# Nanobody design against a DUF2789 domain-containing protein

Target, a DUF2789 domain-containing protein: MHIENHSITSLFEQLGIGDSEEDINRFINRFAPIPSAVELHEAHCWNQSQAAFLKQAKEEDADWAEVVDQLNVMLRQA

Starting binder, a nanobody (VHH): EVQLLESGGGEVQPGGSLRLSCAASGFTISKSNMHWYRQAPGKQREWVSTIFKTGYTTYASSVKGRFTISRDNAKNTLYLQMSSLRAEDTAVYYCAKPEGPFMSPDAELYWGQGTLVTVKP

Co-folded model of the target and the binder:
């Protein structure tokens, strides 16, 4: 039985955003960069449920935390 | 057509419990993130809880530990189990789903008509 792998694509699907390469790039381009003083889950690009997920996943779920860190890097890049 | 029909609201004493249901039609509930919102008299609608299509759940801090979101995919129905109810939980409760892919916080939701929960003072 395969263990489900978490990835940027599956994170975007989880958040309810389009998860194609084009959709992911469009989202990142629209909202990057987030200010260095702002935590990822506090960024203005999320609704409240997404923010709660990102905070909870980062703090409590080792499998998602790595992918959330990857998203954080992507959204801070200029 | 997407339809969301809430039920299970009523009057309850403080500390009491209620279970809300949201019967969904026109889409498969397990393929969508599903939300509960509430609106107290004279207030803006506020987010309460989400169950993600993967089954992951999240809660507003005001209800965490007291409310449990769940779903029955075979019945295409979303639930909110409420316990330890307080007067400030008095509101019309709505279930909601995204209209399409989320692209901004302003993204539109499909809404049910709501079910009233009254916690007596």
């Amino acid at each position: 039985m395969h263990i489900e792998n978490h990835s940027i694509t599956s994170l975007f699907e989880q958040l309810g955003i389009g998860d194609s390469e084009e959709d992911i790039n469009r989202f990142i381009n629209r909202f990057a960069p987030i200010p260095s003083a702002v935590e990822l889950h506090e960024a203005h690009c999320w609704n409240q449920s997404q923010a709660a997920f990102l905070k909870q996943a980062k703090e409590e779920d080792a499998d998602w935390a790595e992918v959330v860190d990857q998203l954080n890097v992507m959204l801070r890049q200029a | 057509e997407v339809q969301l029909l809430e039920s299970g609201g009523g009057e309850v004493q403080p500390g009491g419990s209620l279970r809300l249901s949201c019967a969904a039609s026109g889409f498969t509930i397990s393929k969508s993130n599903m939300h509960w919102y509430r609106q107290a008299p004279g207030k803006q609608r506020e987010w309460v809880s989400t169950i993600f299509k993967t089954g992951y759940t999240t809660y507003a801090s005001s209800v965490k530990g007291r409310f449990t979101i769940s779903r029955d995919n075979a019945k295409n129905t979303l639930y909110l189990q409420m316990s330890s109810l307080r007067a400030e939980d008095t509101a019309v409760y709505y279930c909601a789903k995204p209209e399409g892919p989320f692209m901004s916080p302003d993204a539109e939701l499909y809404w049910g008509q709501g079910t009233l929960v009254t916690v007596k003072p």

The target's site comprised helical residues Glu13 to Leu15, the loop after them, a loop from His44 to Asn47, and a helical face bearing Ser49, Ala52, Phe53 and Gln56. Initially, the binder's CDR2 covered the helical surfaces, CDR1 reached target Gln14, and CDR3 lay against the loops. Numbering is sequential along each chain and follows no antibody scheme.

All structures and outcomes described here were computed rather than measured. Each design edited the template, meaning the best binder up to that point.

## 1. Phe52Ile

With Phe52Ile, predicted engagement of the target was severely impaired. In the template, this CDR2 phenylalanine rested against target Gln14 and Phe53, whereas the variant could not be placed reliably. Isoleucine is also hydrophobic, so the missing feature may have been the flat aromatic ring.

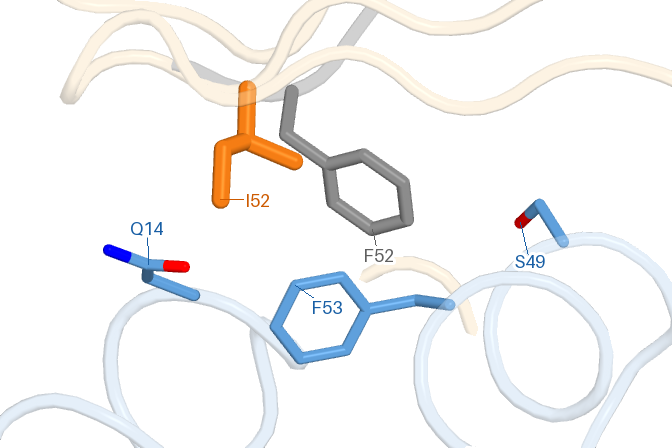
Phe52Ile is shown with the old side chain in gray, the new one in orange, and target Gln14, Ser49 and Phe53 in blue. Here and below, any dashes link polar atoms that lie close in one sampled model; the text goes by what most predictions agree on, which may be fewer bonds.

## 2. Pro105Tyr

With Pro105Tyr, predicted binding weakened sharply. The CDR3 proline had lain against target Cys45, and no dependable binding arrangement emerged for the variant. Tyrosine was possibly too bulky to fit beside this target loop.

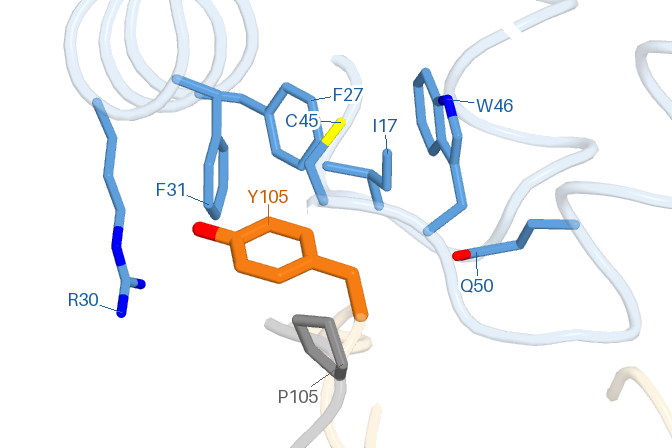
The Pro105Tyr variant is laid onto the template's pose, near target Arg30, Cys45 and Trp46.

## 3. Pro105Asn

With Pro105Asn, the modelled binder appeared to hold the target less tightly. Its placement was too uncertain to show what replaced the proline's contact with target Cys45. A polar amide may have been a poor substitute for a nonpolar ring at this spot.

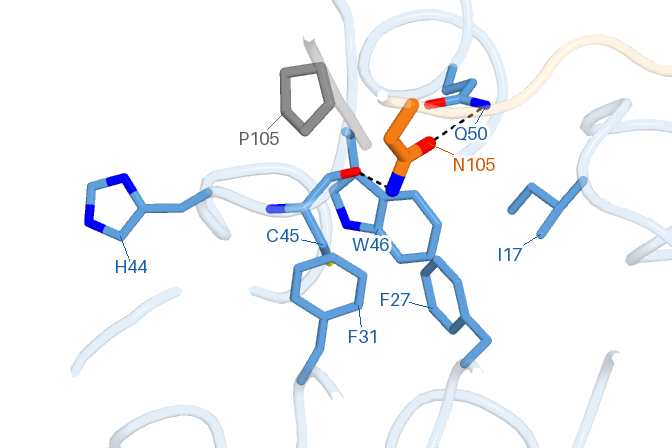
Pro105Asn is shown near target His44, Cys45, Trp46 and Gln50.

## 4. Asn33Phe

Once Asn33Phe was made, predicted recognition of the target improved, and this design became the template. The CDR1 asparagine had formed a hydrogen bond to the backbone of target Gln14, while phenylalanine lay against target Gly16. Glycine leaves its backbone exposed, which plausibly offered the ring a flat resting place.

Binder Thr58, Tyr59 and Lys64 also gained contacts with target Gln56, while binder Tyr56 lost its own. Binder Lys53 left target Glu13, and binder Phe102 lost its backbone hydrogen bond to target Gly16. The benefit may therefore have involved a wider adjustment of the interface.

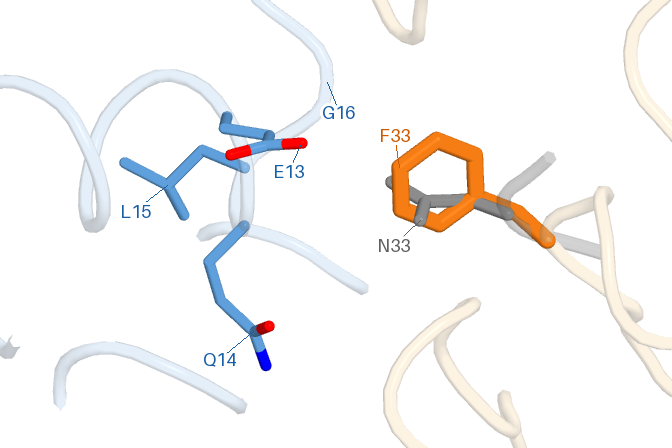
Asn33Phe is shown beside target Glu13, Gln14, Leu15 and Gly16.

## 5. Thr50Tyr

Predicted engagement by the Thr50Tyr variant persisted essentially unchanged, so the template was kept. Tyrosine preserved this CDR2 position's contact with target Ser49, reached target Phe53, and formed hydrogen bonds to the backbone and side chain of target Gln14. Among other shifts, binder Lys53 gained a salt bridge to target Glu13, but binder Phe52 came off target Phe53 and binder Pro105 off target Trp46. Gains and losses may have cancelled.

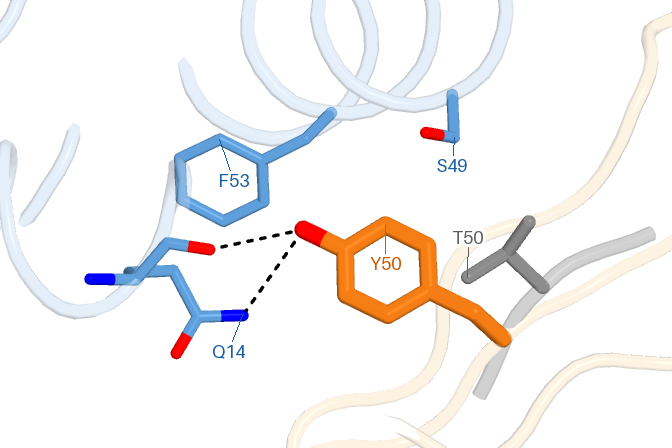
Thr50Tyr is shown with target Gln14, Ser49 and Phe53.

## 6. Tyr56Arg

When the binder took on Tyr56Arg, its expected engagement was greatly impaired. Like the CDR2 tyrosine, arginine touched target Phe53, and it added a salt bridge to target Asp61. However, binder Thr57 and Lys64 lost hold of target Gln56, and binder Pro105 left target Asn47. The new charge pair apparently could not make up for losing the ring and those contacts.

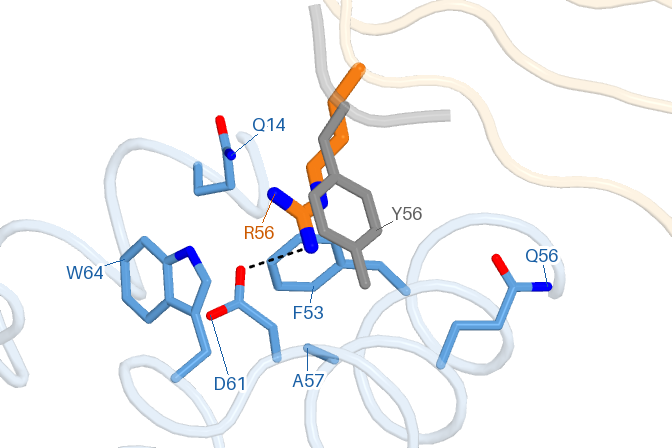
Tyr56Arg is shown with target Phe53, Gln56, Asp61 and Trp64.

## 7. Ser32His

With Ser32His, computed binding weakened. Neither residue at this CDR1 position touched the target consistently, so the contacts did not explain the result. An indirect effect on the loop carrying binder Phe33 was one possibility.

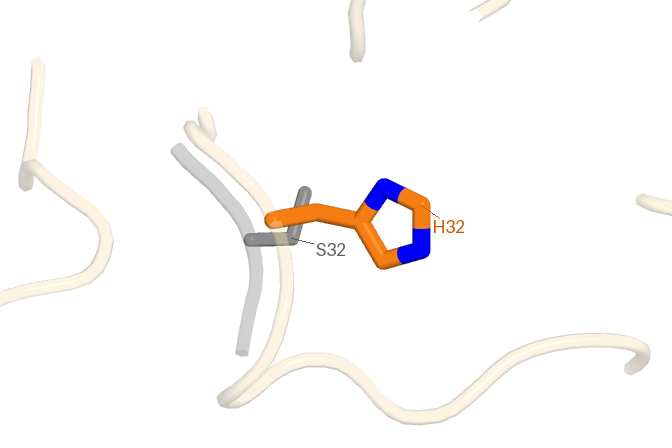
Ser32His is shown with no target residue near enough to draw.

## 8. Phe52Leu

With Phe52Leu, the binder was predicted to bind far less tightly. The variant had no trustworthy placement to compare with phenylalanine's packing against target Gln14 and Phe53. Leucine branches differently from isoleucine yet also fared badly, strengthening the inference that this position needed a ring.

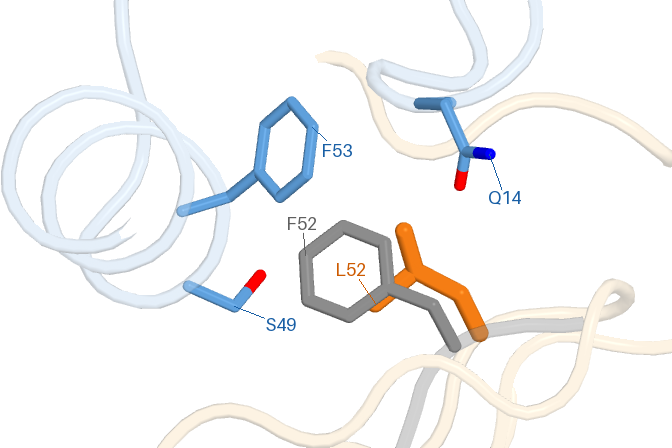
Phe52Leu is shown beside target Gln14, Ser49 and Phe53.

## 9. Thr58Val

Once Thr58Val was made, modelled recognition improved, and the template became Asn33Phe + Thr58Val. This CDR2 position kept its contacts with target Ala52 and Phe53 and traded target Gln56 for Ser49. Valine replaces threonine's hydroxyl with a methyl group, which probably suited the largely nonpolar patch. The gain came even though binder Tyr59 lost a backbone hydrogen bond to target Gln56 and binder Lys64 stopped packing against that residue.

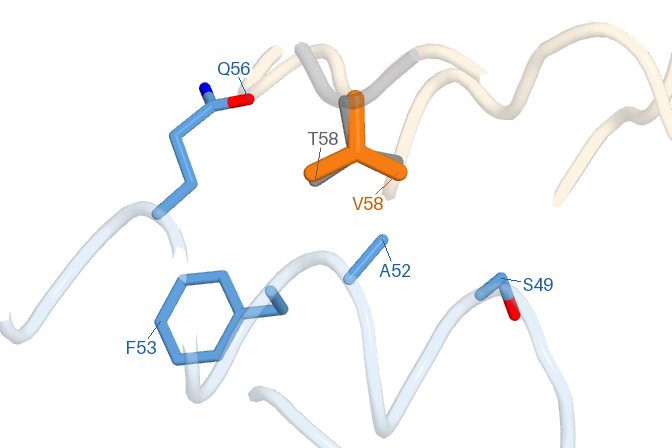
Thr58Val is shown with target Ser49, Ala52, Phe53 and Gln56.

## 10. Phe52Tyr

Computed engagement by the Phe52Tyr variant stayed about level, and the edit was not carried forward. The ring still lay against target Gln14 and Phe53, with new hydrogen bonds to target Ser49 and the backbone of target Gln50. This tolerance fitted the need for an aromatic residue. The added bonds may only have repaid the cost of taking a hydroxyl out of water.

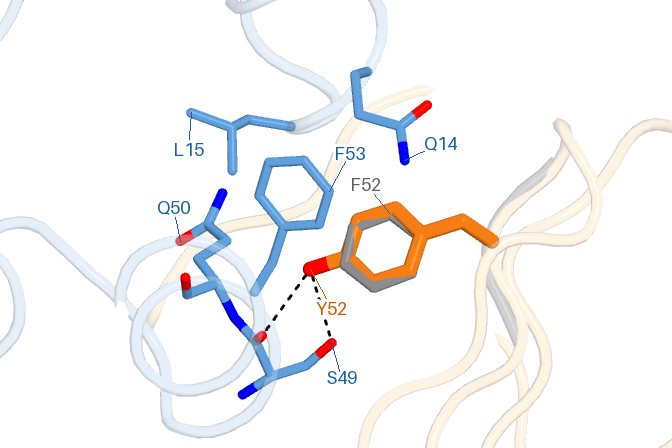
Phe52Tyr is shown with target Gln14, Ser49, Gln50 and Phe53.

## 11. Phe102Val

Taking on Phe102Val impaired the binder's predicted engagement. The CDR3 phenylalanine had covered target Gly16 and Ile17, whereas valine only grazed Gly16. Binder Phe33 picked up a contact with target Leu15, but valine seemed too short to cover this loop.

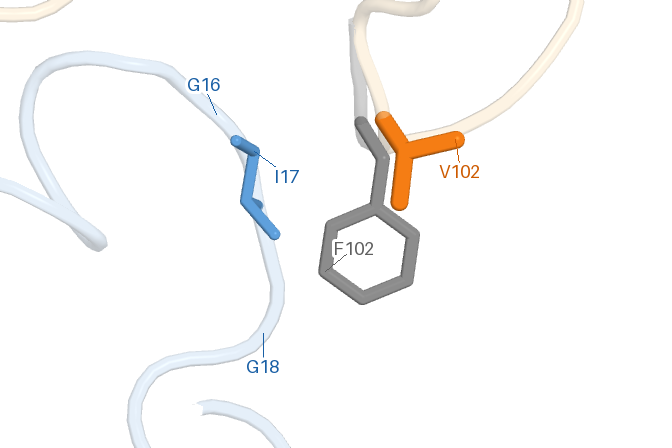
Phe102Val is shown beside target Gly16, Ile17 and Gly18.

## 12. Phe33Val

With Phe33Val, modelled binding weakened greatly. The ring's contact with target Gly16 disappeared, and valine found no lasting partner. Binder Met103 now packed against that glycine and binder Asp106 formed a salt bridge with target Arg30, but these apparently could not replace the ring.

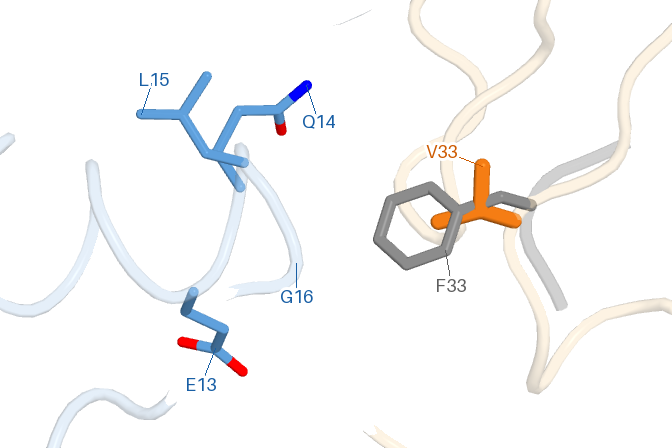
Phe33Val is shown near target Glu13 through Gly16.

## 13. Thr57Gly

With Thr57Gly, the modelled binder appeared to bind about as tightly, and the template stood. The CDR2 threonine's backbone hydrogen bond to target Gln56 dwindled to a faint contact, while the backbone of binder Tyr59 bonded to Gln56 instead. That exchange, among other small shifts, may have compensated, and the threonine side chain seemed dispensable.

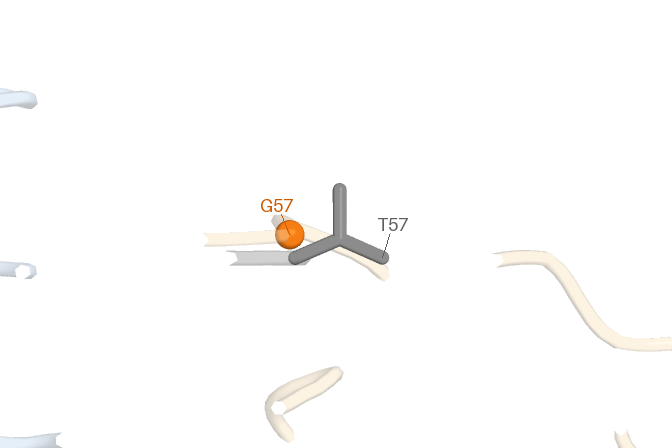
Thr57Gly is shown with no target residue within drawing distance.

## 14. Phe33Ser

Once Phe33Ser was made, predicted recognition deteriorated. Serine gave up the packing against target Gly16 and made no persistent contact of its own, although binder Thr54 gained packing against target Gln14. Serine was probably too small to reach, but the contacts did not show why it cost less than valine.

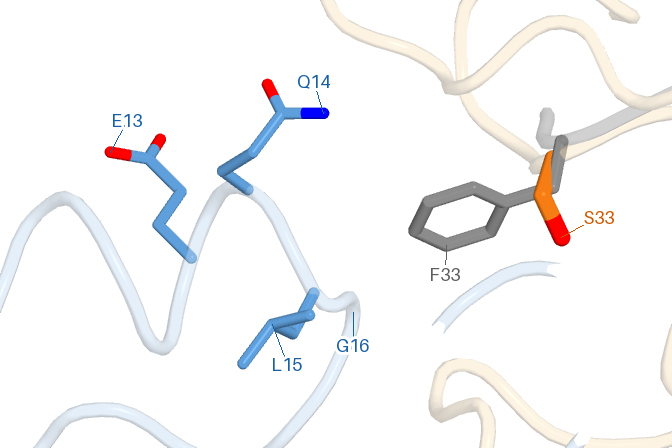
Phe33Ser is shown with target Glu13, Gln14, Leu15 and Gly16.

## 15. Pro105Leu

Expected engagement by the Pro105Leu variant remained much the same, so proline was retained. Leucine kept the contacts with target Cys45 and Trp46 and reached target Asn47, to which the backbone of binder Met103 also formed a hydrogen bond. Taken with tyrosine and asparagine, tried on an earlier template, this suggested a preference for a moderately sized nonpolar side chain.

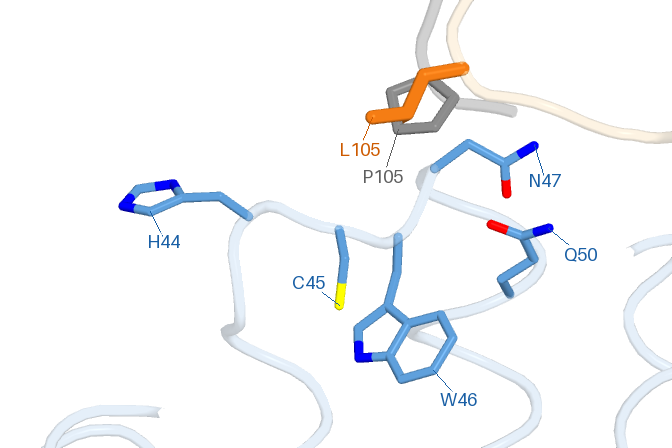
Pro105Leu is shown beside target Cys45, Trp46 and Asn47.

## 16. Phe33Met

When the binder took on Phe33Met, its computed engagement was heavily impaired. Methionine leaned on target Leu15 instead of Gly16, and binder Phe102 lost touch with target Ile17. A long, flexible hydrophobic chain apparently could not stand in for a flat ring.

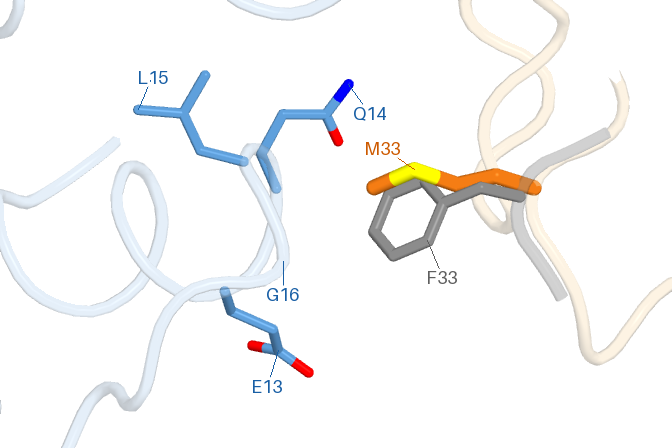
Phe33Met is shown near target Gln14, Leu15 and Gly16.

## 17. Thr54Ser

With Thr54Ser, predicted binding held steady, and the edit was not adopted. Both residues at this CDR2 position formed a hydrogen bond to target Gln14, suggesting that the shared hydroxyl sufficed and threonine's methyl group added little.

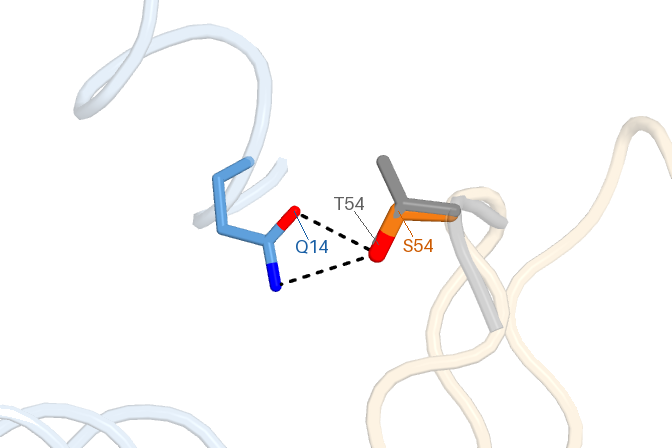
Thr54Ser is shown with target Gln14.

## The best design

The best design overall was Asn33Phe + Thr58Val. It was predicted to bind far better than the starting nanobody, with moderate confidence in the modelled interface.

Final sequence: EVQLLESGGGEVQPGGSLRLSCAASGFTISKSFMHWYRQAPGKQREWVSTIFKTGYTVYASSVKGRFTISRDNAKNTLYLQMSSLRAEDTAVYYCAKPEGPFMSPDAELYWGQGTLVTVKP

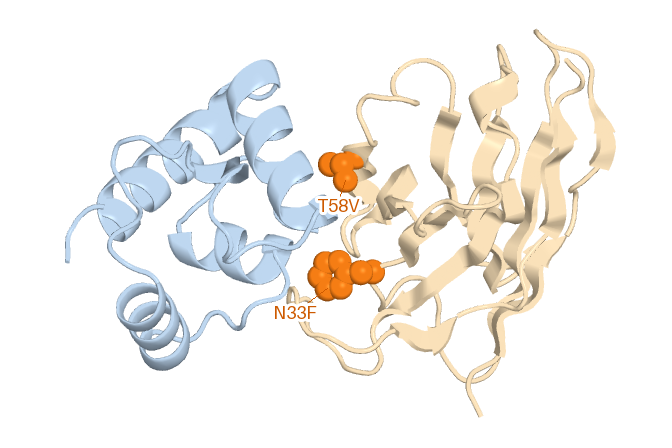
The whole final complex is shown with the target in pale blue, the binder in pale orange, and the Asn33Phe + Thr58Val side chains as orange spheres.

## What this target wants from a binder

The predictions favored aromatic rings over the target's loop at Gly16 and Ile17. Phenylalanine outperformed asparagine, valine, serine and methionine at binder position 33, and valine at position 102. Around target Phe53, they favored phenylalanine or tyrosine at binder position 52, tyrosine over arginine at 56, and the small nonpolar valine at 58. Beside target Cys45 and Trp46, binder position 105 did best with proline or leucine, while either threonine or serine at binder position 54 supplied a hydrogen bond to target Gln14.

Untested binder residues also took part in the final interface. Trp47 lay against target Gln48, Ser49 and Ala52, Lys64 paired with target Gln56 and Glu60, and the Met103 backbone bonded to target Gly16 and Gln50.

The predictions argued against removing the binder's rings at 33, 52, 56 or 102, placing tyrosine or asparagine at 105, and putting histidine at 32. Extra hydrogen bonds and salt bridges brought no net gain in the designs that formed them. What the predictions favored most was well-fitted aromatic and nonpolar packing.